Scientist: This site on a bacterial plasmid stabilization protein mixes hydrophobic side chains with lysines and acids, largely on helices. How can an antibody Fv cover the greasy parts while accommodating the charges?

The target is: MGKYKIEFSKPAVKDYMKLPKDYKVLVDLALLKLSEGLPVDIKPLRGEKDIYRLRVGRYRILFLIIEDTLVITKIGPRGDVYK

The starting Fv, numbered sequentially along each chain, is: VH: QVQLPESGPRLVKPSETLSLTCSVSGESIETSPSYWTWIRQHPGKGLEWIGNIDVLENTNYSPSLKTRLTISIDTSKNQFYLRLNSATAADTAVYYCARDGSRTIAAKKNDEPRTVWGQGTTVTVSS VL: DIVMTQSPLSLPVTPGEPASISCRSSQSLVGLDGVNYLDWYLQKPGQSPQLLIYLASRRDSGVPDRFSGSGSGTYFTLKISRVEAEDVGVYYCMQSRQNPYTFGQGTKVEIK

Predicted structure:
Amino acid sequence: MGKYKIEFSKPAVKDYMKLPKDYKVLVDLALLKLSEGLPVDIKPLRGEKDIYRLRVGRYRILFLIIEDTLVITKIGPRGDVYK
Amino acid sequence: QVQLPESGPRLVKPSETLSLTCSVSGESIETSPSYWTWIRQHPGKGLEWIGNIDVLENTNYSPSLKTRLTISIDTSKNQFYLRLNSATAADTAVYYCARDGSRTIAAKKNDEPRTVWGQGTTVTVSS
Amino acid sequence: DIVMTQSPLSLPVTPGEPASISCRSSQSLVGLDGVNYLDWYLQKPGQSPQLLIYLASRRDSGVPDRFSGSGSGTYFTLKISRVEAEDVGVYYCMQSRQNPYTFGQGTKVEIK
């Protein structure tokens, strides 16, 4: 069982569904590890308070931590994910 | 709790269109990374996967039904739909809709099932 | 289409005893990600199917730990360590490796 619940914002669900099939799987595995508190490639987002990014190959997953929940807010290639 | 009641006519005449609605409650389709799925079970038989749709309206259809089949989604009503044209007696079955998250390792957390099925509705195609 | 073959098709059991159901696929269910796309469902009498095991070995939320799944490639097993009366019904394996998704024929588990 994981340490965190995972929720998706409306835009993030659409971002997820747009991923190539093999990247959907890699993102799933990374999110599972993150939710269980296992080592993953995360960093605070520069210039933003409370926003984190998870790196999966050429993709980035932006998320917030709210109590016991990881809220996925955006998924995209490195150049596109940062407004 | 997520619930997915199926609704629509229980009796369909041959050659007419079988139309069903799945009404999703307890969860928003727009915030679920799930596949919204139709399955049927013929009388006294096993399960047959019909197809699915995602929030981007990408569809996957069983090849045996593809030429007659349309699955659509209306996120504003939190519903998805099955249309099966040119019904025959072979289409008589119990029809289930389902939220399928079983392919997504990180979808949904503890205390919530990854896949939830509706109670099913029987459709008879009477010749 | 990937053909799913279950064995046995009928499984009379005594409460408290173990039970085992096998599922064989006509093609490998291993995706490019190394994951086995094989699920197990239980349809209890008068109910809709419920997911027990996904991705070959992962129990769904709320599924008792007496249920376990194992296997890889083309051969998979569902085990019940100690059958209870509420475990009766028809068990199905299903592959989601490729379209169309296909089910096994079902295994009817019933009390002797």
């Amino acid at each position: 069982m994981g340490k965190y619940k995972i929720e998706f914002s409306k835009p993030a669900v659409k971002d997820y569904m747009k991923l190539p099939k093999d990247y959907k799987v890699l993102v799933d595995l990374a999110l599972l590890k993150l939710s269980e508190g296992l080592p993953v490639d995360i960093k605070p987002l520069r210039g933003e308070k409370d926003i984190y990014r998870l790196r999966v190959g050429r993709y980035r997953i932006l998320f917030l931590i709210i109590e016991d929940t990881l809220v996925i807010t955006k998924i995209g290639p490195r150049g596109d994910v940062y407004k | 709790q997520v619930q997915l009641p199926e609704s629509g006519p229980r009796l369909v005449k041959p050659s007419e269109t079988l139309s069903l609605t799945c009404s999703v409650s307890g969860e928003s389709i727009e915030t679920s990374p799930s596949y919204w799925t139709w399955i049927r079970q013929h009388p006294g038989k096993g399960l047959e996967w019909i197809g699915n749709i995602d929030v981007l309206e990408n569809t996957n259809y069983s090849p045996s039904l593809k030429t007659r089949l349309t699955i659509s989604i209306d996120t504003s009503k939190n519903q998805f739909y099955l249309r099966l044209n040119s019904a025959t007696a072979a289409d008589t079955a119990v029809y289930y809709c389902a939220r399928d998250g079983s392919r997504t390792i990180a979808a949904k957390k503890n205390d919530e099932p990854r896949t939830v099925w509706g109670q099913g509705t029987t459709v008879t195609v009477s010749s | 289409d990937i053909v799913m073959t279950q064995s046995p098709l009928s499984l009379p059991v005594t409460p408290g005893e173990p039970a085992s159901i096998s599922c064989r696929s006509s093609q490998s269910l291993v995706g490019l990600d190394g994951v086995n796309y094989l699920d197990w469902y239980l349809q209890k009498p008068g109910q809709s199917p419920q997911l027990l095991i996904y991705l070959a070995s992962r129990r769904d939320s709320g599924v008792p730990d007496r249920f376990s799944g194992s296997g890889s490639g083309t051969y998979f097993t569902l085990k019940i360590s100690r059958v209870e009366a509420e475990d009766v019904g028809v068990y199905y394996c299903m592959q989601s490796r490729q379209n169309p998704y296909t089910f096994g024929q079902g295994t009817k588990v019933e009390i002797k």

Colleague: All structures and binding effects here are computed predictions, not laboratory measurements. Each variant is built on the best design so far, the template.

Scientist: Heavy S32 and S34 graze target M17, heavy K109 grazes target K5 and I6, and heavy N110 has no steady partner. What does heavy S32A/S34G/K109W/N110Q do to engagement?

Colleague: It probably weakens it. No reliable pose emerges, so the cause is unclear.

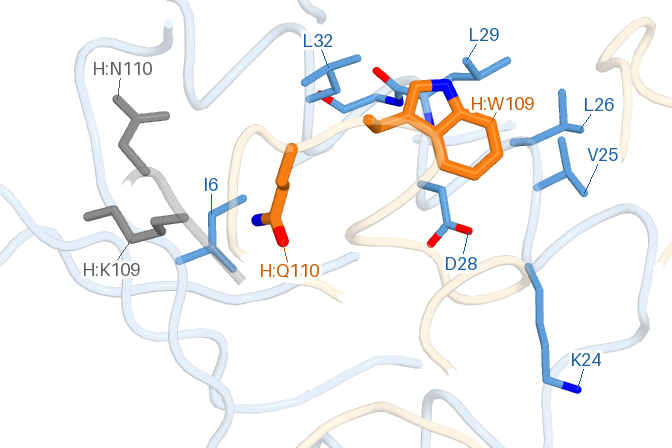
Heavy K109W/N110Q is overlaid on the earlier pose near target I6 and D28, with old side chains gray, new ones orange and target residues blue. These views use one predicted model apiece and draw its polar contacts as dashes; the text goes by what most predictions agree on, which may be fewer bonds.

Scientist: Heavy L56 rests against target K14, M17 and K18. Is heavy L56W beneficial, detrimental or neutral?

Colleague: Detrimental, by prediction. Placement becomes uncertain, perhaps because the indole is too bulky here.

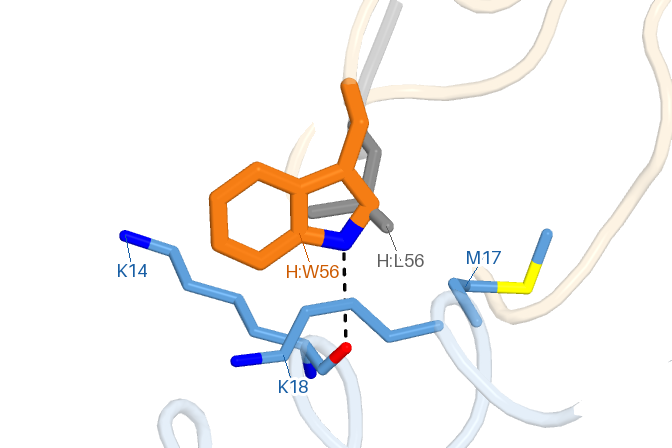
Heavy L56W appears with target K14, M17 and K18.

Scientist: True or false: heavy L56D, beside those same lysines, would favor binding.

Colleague: False; it is predicted to disfavor binding strongly, with no dependable pose. Aspartate presumably cannot replace leucine's packing against methionine and the lysines' hydrocarbon stems.

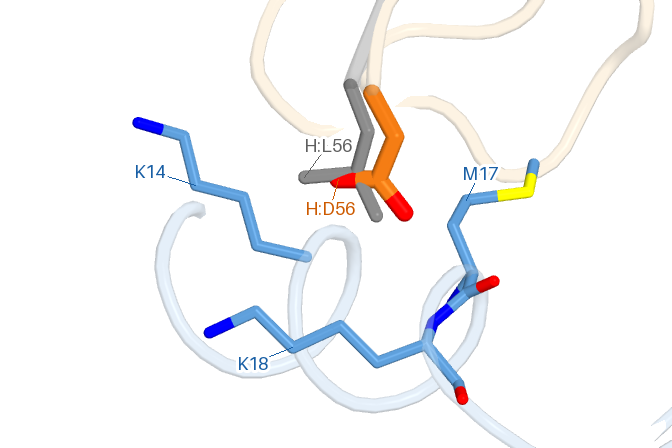
Heavy L56D is overlaid near target K14, M17 and K18.

Scientist: Heavy Y35 brushes target M17 and K24, heavy D54 meets target M17, heavy I105 meets target D28 and L32, and light D33 skims target V25. Does heavy Y35D/D54I/I105R with light D33Y gain or lose affinity?

Colleague: It loses much predicted affinity. The pose is unresolved, and no single mutation can be blamed.

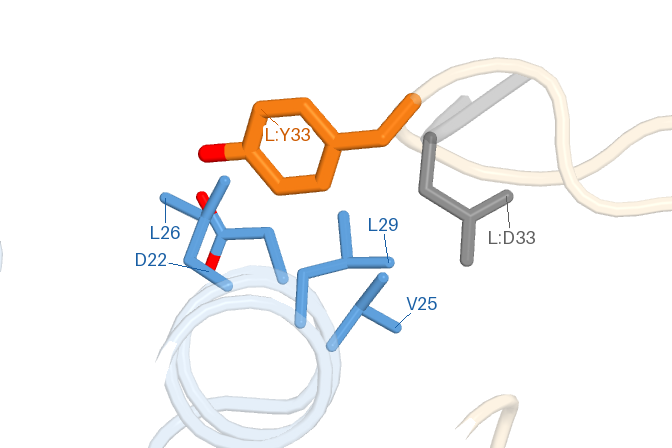
Light D33Y is overlaid near target D22, V25 and L26.

Scientist: Heavy E30 forms a salt bridge with target K10, while heavy K109 only grazes the target's strand. Would heavy E30Q/K109W destabilise the complex?

Colleague: No, stability likely stays about the same, so the template stands. Glutamine hydrogen-bonds to target K10 and tryptophan leans on target K5. Either the bridge is replaceable or the effects offset.

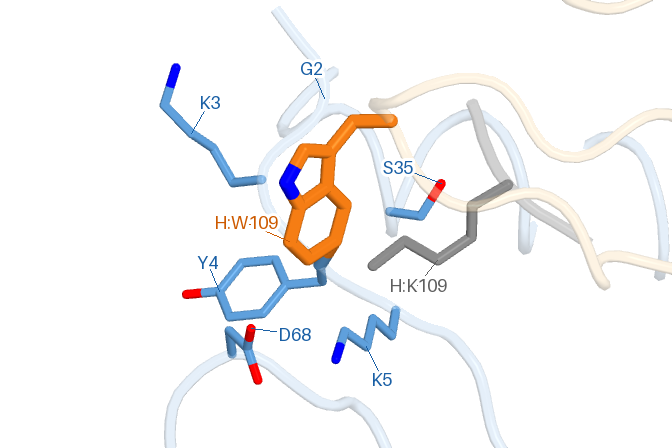
Heavy K109W appears with target Y4, K5 and D68.

Scientist: Heavy D54 touches target M17, and heavy T104 hydrogen-bonds to target Y16 while contacting D28. Predict engagement for heavy D54I/T104K.

Colleague: Probably much weaker, with no convincing pose. One or both positions may need a short polar side chain.

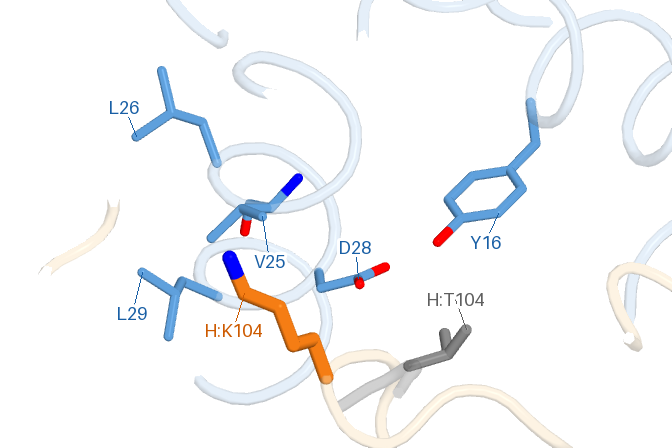
Heavy T104K is overlaid near target Y16 and D28.

Scientist: Heavy D54Y/T104N/I105W/K109E alters those two again, plus the residues facing target L32 and K5. Which label fits?

Colleague: Strongly detrimental, in the prediction. No trustworthy pose remains; the large rings might crowd the interface, but nothing isolates them.

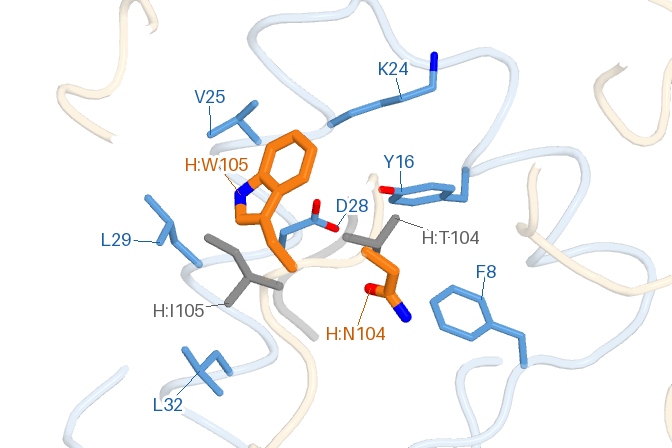
Heavy T104N/I105W is overlaid near target Y16, D28 and L32.

Scientist: Heavy L56 covers target M17, and light R58 just reaches target L32. True or false: heavy L56Y with light R58M would favor binding.

Colleague: False; modelled binding is far worse, and the pose uncertain. As with tryptophan, a ring may fit leucine's place poorly.

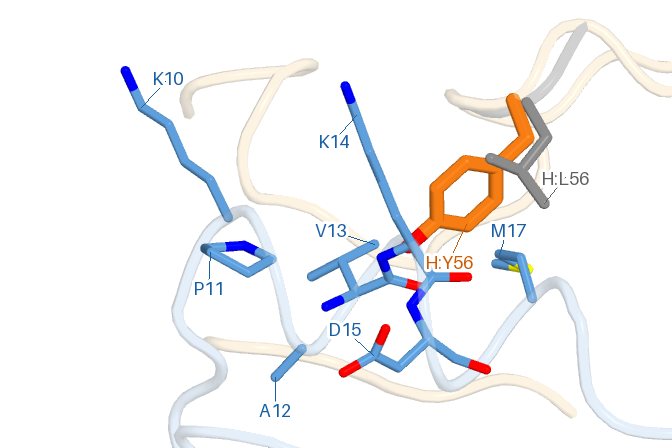
Heavy L56Y is overlaid near target V13, K14 and M17.

Scientist: At the same two contacts, does heavy L56A with light R58L gain or lose affinity?

Colleague: Predicted affinity falls sharply, without a settled pose. Alanine may be too short, though the light mutation could contribute.

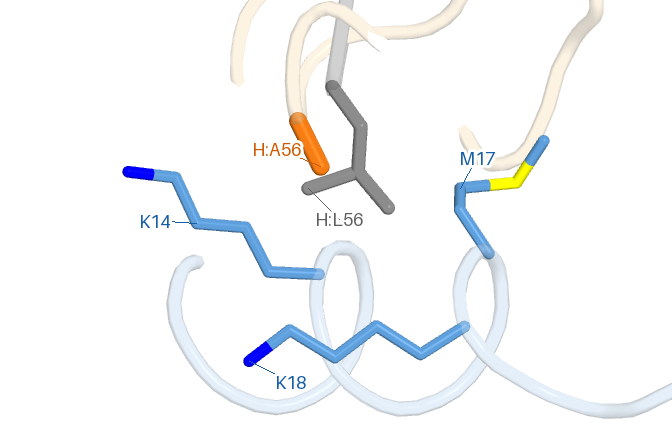
Heavy L56A appears with target K14, M17 and K18.

Scientist: Heavy R103 lies near target K21 and light R58 skims target L32, while heavy E57 and light L55 lack steady partners. Would heavy E57G/R103V with light L55I/R58Y destabilise the complex?

Colleague: No, it is likely stabilised, and this becomes the template. Heavy V103 contacts target D28, light I55 and Y58 both meet target L29, and heavy G57 stays unengaged. Relieving charge repulsion and covering a leucine plausibly help, though the contributions are inseparable.

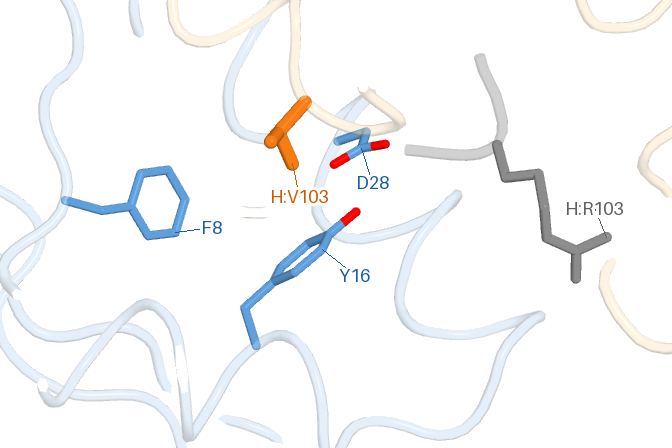
Heavy R103V appears with target F8, Y16 and D28.

Scientist: Heavy E30 still pairs with target K10, and heavy S34 brushes target M17. Predict engagement for heavy E30P/S34D.

Colleague: Probably much weaker, with no reliable placement. Unlike glutamine, proline offers lysine no side-chain hydrogen bond and may distort the loop; aspartate beside methionine could also cost.

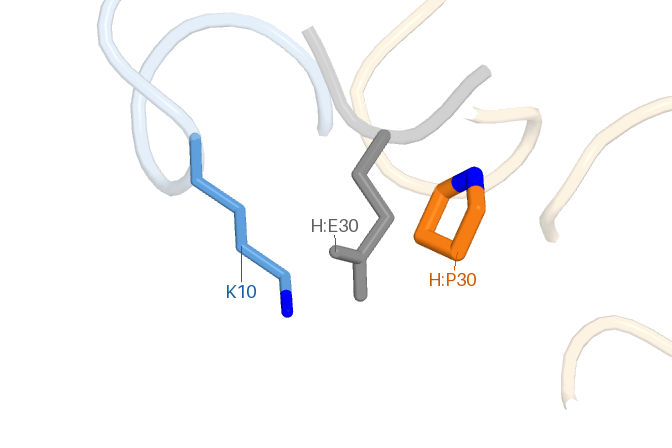
Heavy E30P appears with target K10.

Scientist: Heavy P33 lies against target F8 and Y16, heavy S102 against target Y16, and light Y58 against target L29; heavy I105 now lacks steady contact. How would you label heavy P33I/S102L/I105Y with light Y58K?

Colleague: Strongly detrimental, as modelled. Isoleucine keeps both aromatic contacts and adds target V13, but leucine only grazes target D28, lysine only grazes target L32, and the new tyrosine finds no partner. Lost packing at target Y16 and L29 may explain it.

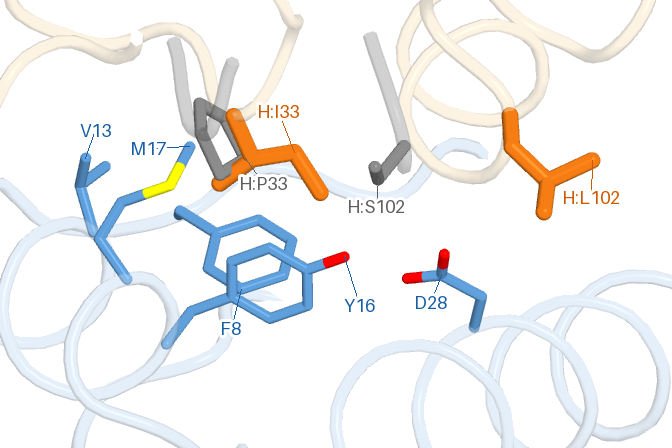
Heavy P33I/S102L appears with target F8, V13, Y16 and D28.

Scientist: Light Y37 sits against target K21 and V25. True or false: light Y37F would favor binding.

Colleague: True, by a large predicted margin, making this the template. The ring keeps both contacts and adds target D22. Light D33 leaves that acid, while light L32 settles onto target D22, Y23 and L26. Removing the hydroxyl may spare a poorly buried polar group and let the loop seat better.

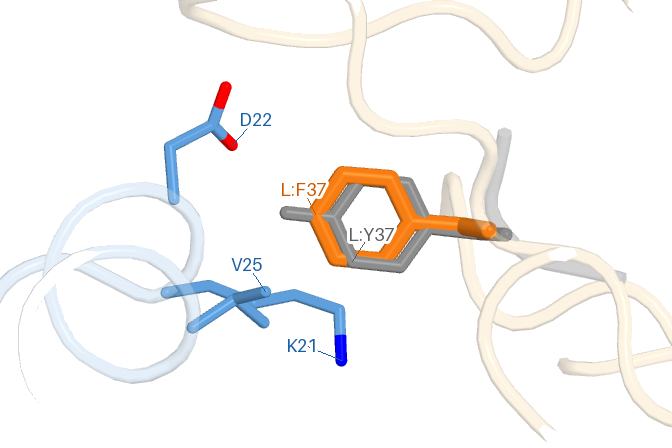
Light Y37F appears with target K21, D22 and V25.

Scientist: Light R97 now forms a salt bridge with target D22. Does light R97K gain or lose affinity?

Colleague: It loses predicted affinity. A backbone hydrogen bond with target K21 replaces the bridge, although heavy T104 gains target F8. Arginine's reach and forked tip probably matter beyond charge.

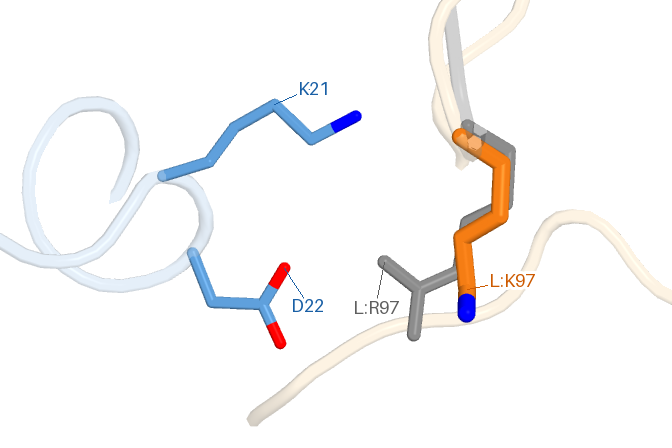
Light R97K appears with target K21 and D22.

Scientist: Heavy L56 still spans target K14, M17 and K18, and light S96 makes a backbone hydrogen bond with target K21. Would heavy L56W with light S96W destabilise the complex?

Colleague: Yes, likely severely. Light W96 keeps that bond and presses on target K21 and V25, but the pose shifts. Heavy W56, P33, D54 and S102 lose target K18, F8, M17 and Y16 respectively. The added bulk seems to pry existing contacts apart.

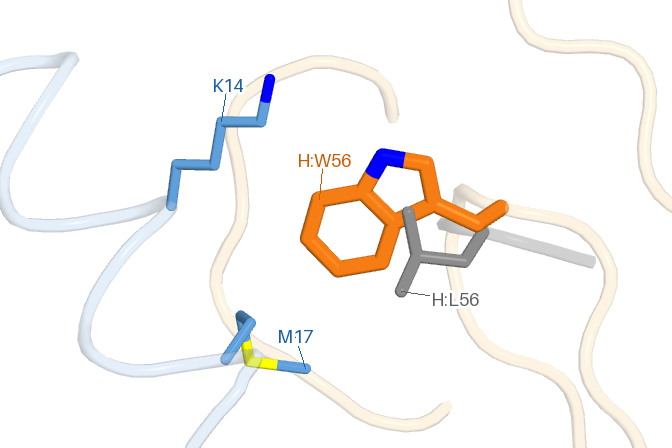
Heavy L56W appears with target K14 and M17.

Scientist: Light I55 touches target V25 and L29. What does light I55L do to engagement?

Colleague: Probably little, so isoleucine stays. Both contacts persist, though heavy V103 loses target L32. Either isomer apparently suits this patch.

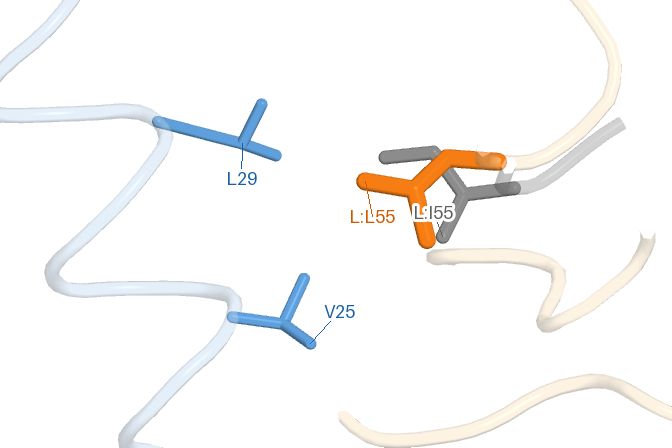
Light I55L appears with target V25 and L29.

Scientist: Neither heavy I105 nor heavy T115 steadily touches the target. Is heavy I105L/T115V beneficial, detrimental or neutral?

Colleague: Beneficial, by prediction, and both join the template. Neither gains a steady contact, but heavy K108 reaches target E36 and heavy K109 reaches target G2 and Y4, while heavy A107 leaves target I6. The effect may be indirect, through the shape of CDR-H3.

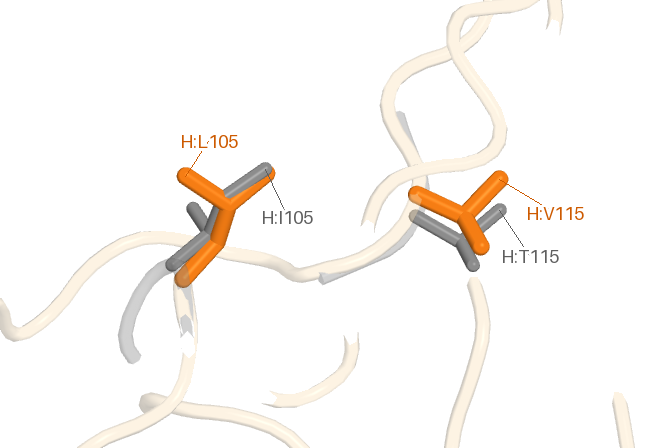
Heavy I105L/T115V appears with no target residue close enough to draw.

Scientist: Light D33 rests on target L26. True or false: light D33M would favor binding.

Colleague: False; it is expected to disfavor binding. Methionine touches the same leucine, so the contacts leave this unexplained.

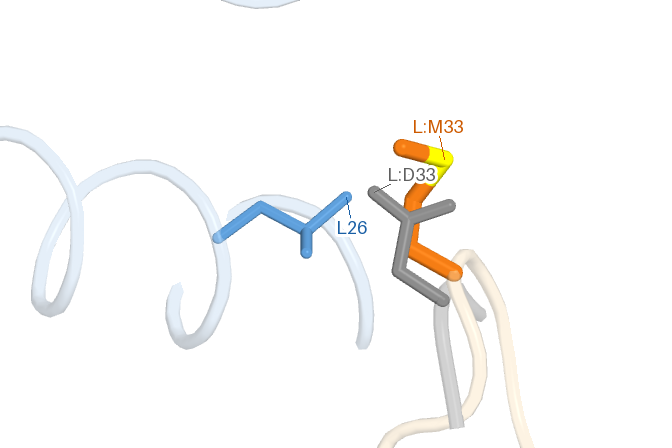
Light D33M appears with target L26.

Scientist: Which design comes out best?

Colleague: The one carrying heavy E57G/R103V/I105L/T115V and light Y37F/L55I/R58Y, predicted to be far better than the start, with a confidently modelled interface.

Its sequence is: VH: QVQLPESGPRLVKPSETLSLTCSVSGESIETSPSYWTWIRQHPGKGLEWIGNIDVLGNTNYSPSLKTRLTISIDTSKNQFYLRLNSATAADTAVYYCARDGSVTLAAKKNDEPRVVWGQGTTVTVSS VL: DIVMTQSPLSLPVTPGEPASISCRSSQSLVGLDGVNFLDWYLQKPGQSPQLLIYIASYRDSGVPDRFSGSGSGTYFTLKISRVEAEDVGVYYCMQSRQNPYTFGQGTKVEIK

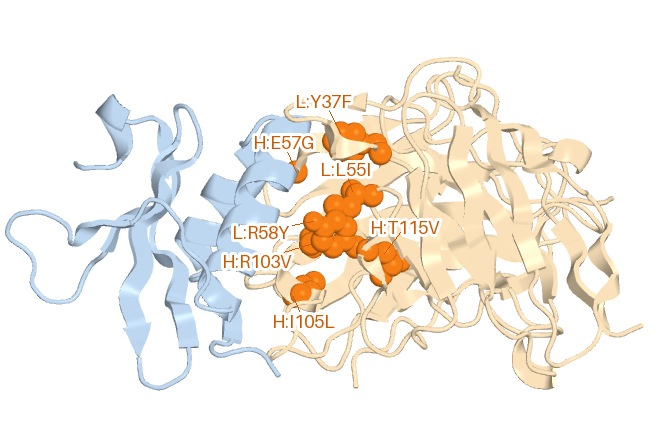
The final complex shows the target pale blue, the binder pale orange and the mutated side chains as orange spheres.

Scientist: What does this target want from a binder?

Colleague: The predictions favor moderately sized hydrophobic groups on its helices: leucine at heavy 56 over target M17, phenylalanine at light 37 over target K21 and V25, and isoleucine or leucine at light 55, with light Y58, at target L29. Heavy P33 and S102 cover target Y16, and uncharged heavy V103 meets target D28.

Among polar contacts, they favor arginine at light 97 for target D22, and glutamate or possibly glutamine at heavy 30 for target K10. They disfavor aspartate or tryptophan at heavy 56, probably also tyrosine or alanine there, methionine at light 33, replacing heavy D54 and T104 together, and bulk that adds contacts by displacing others.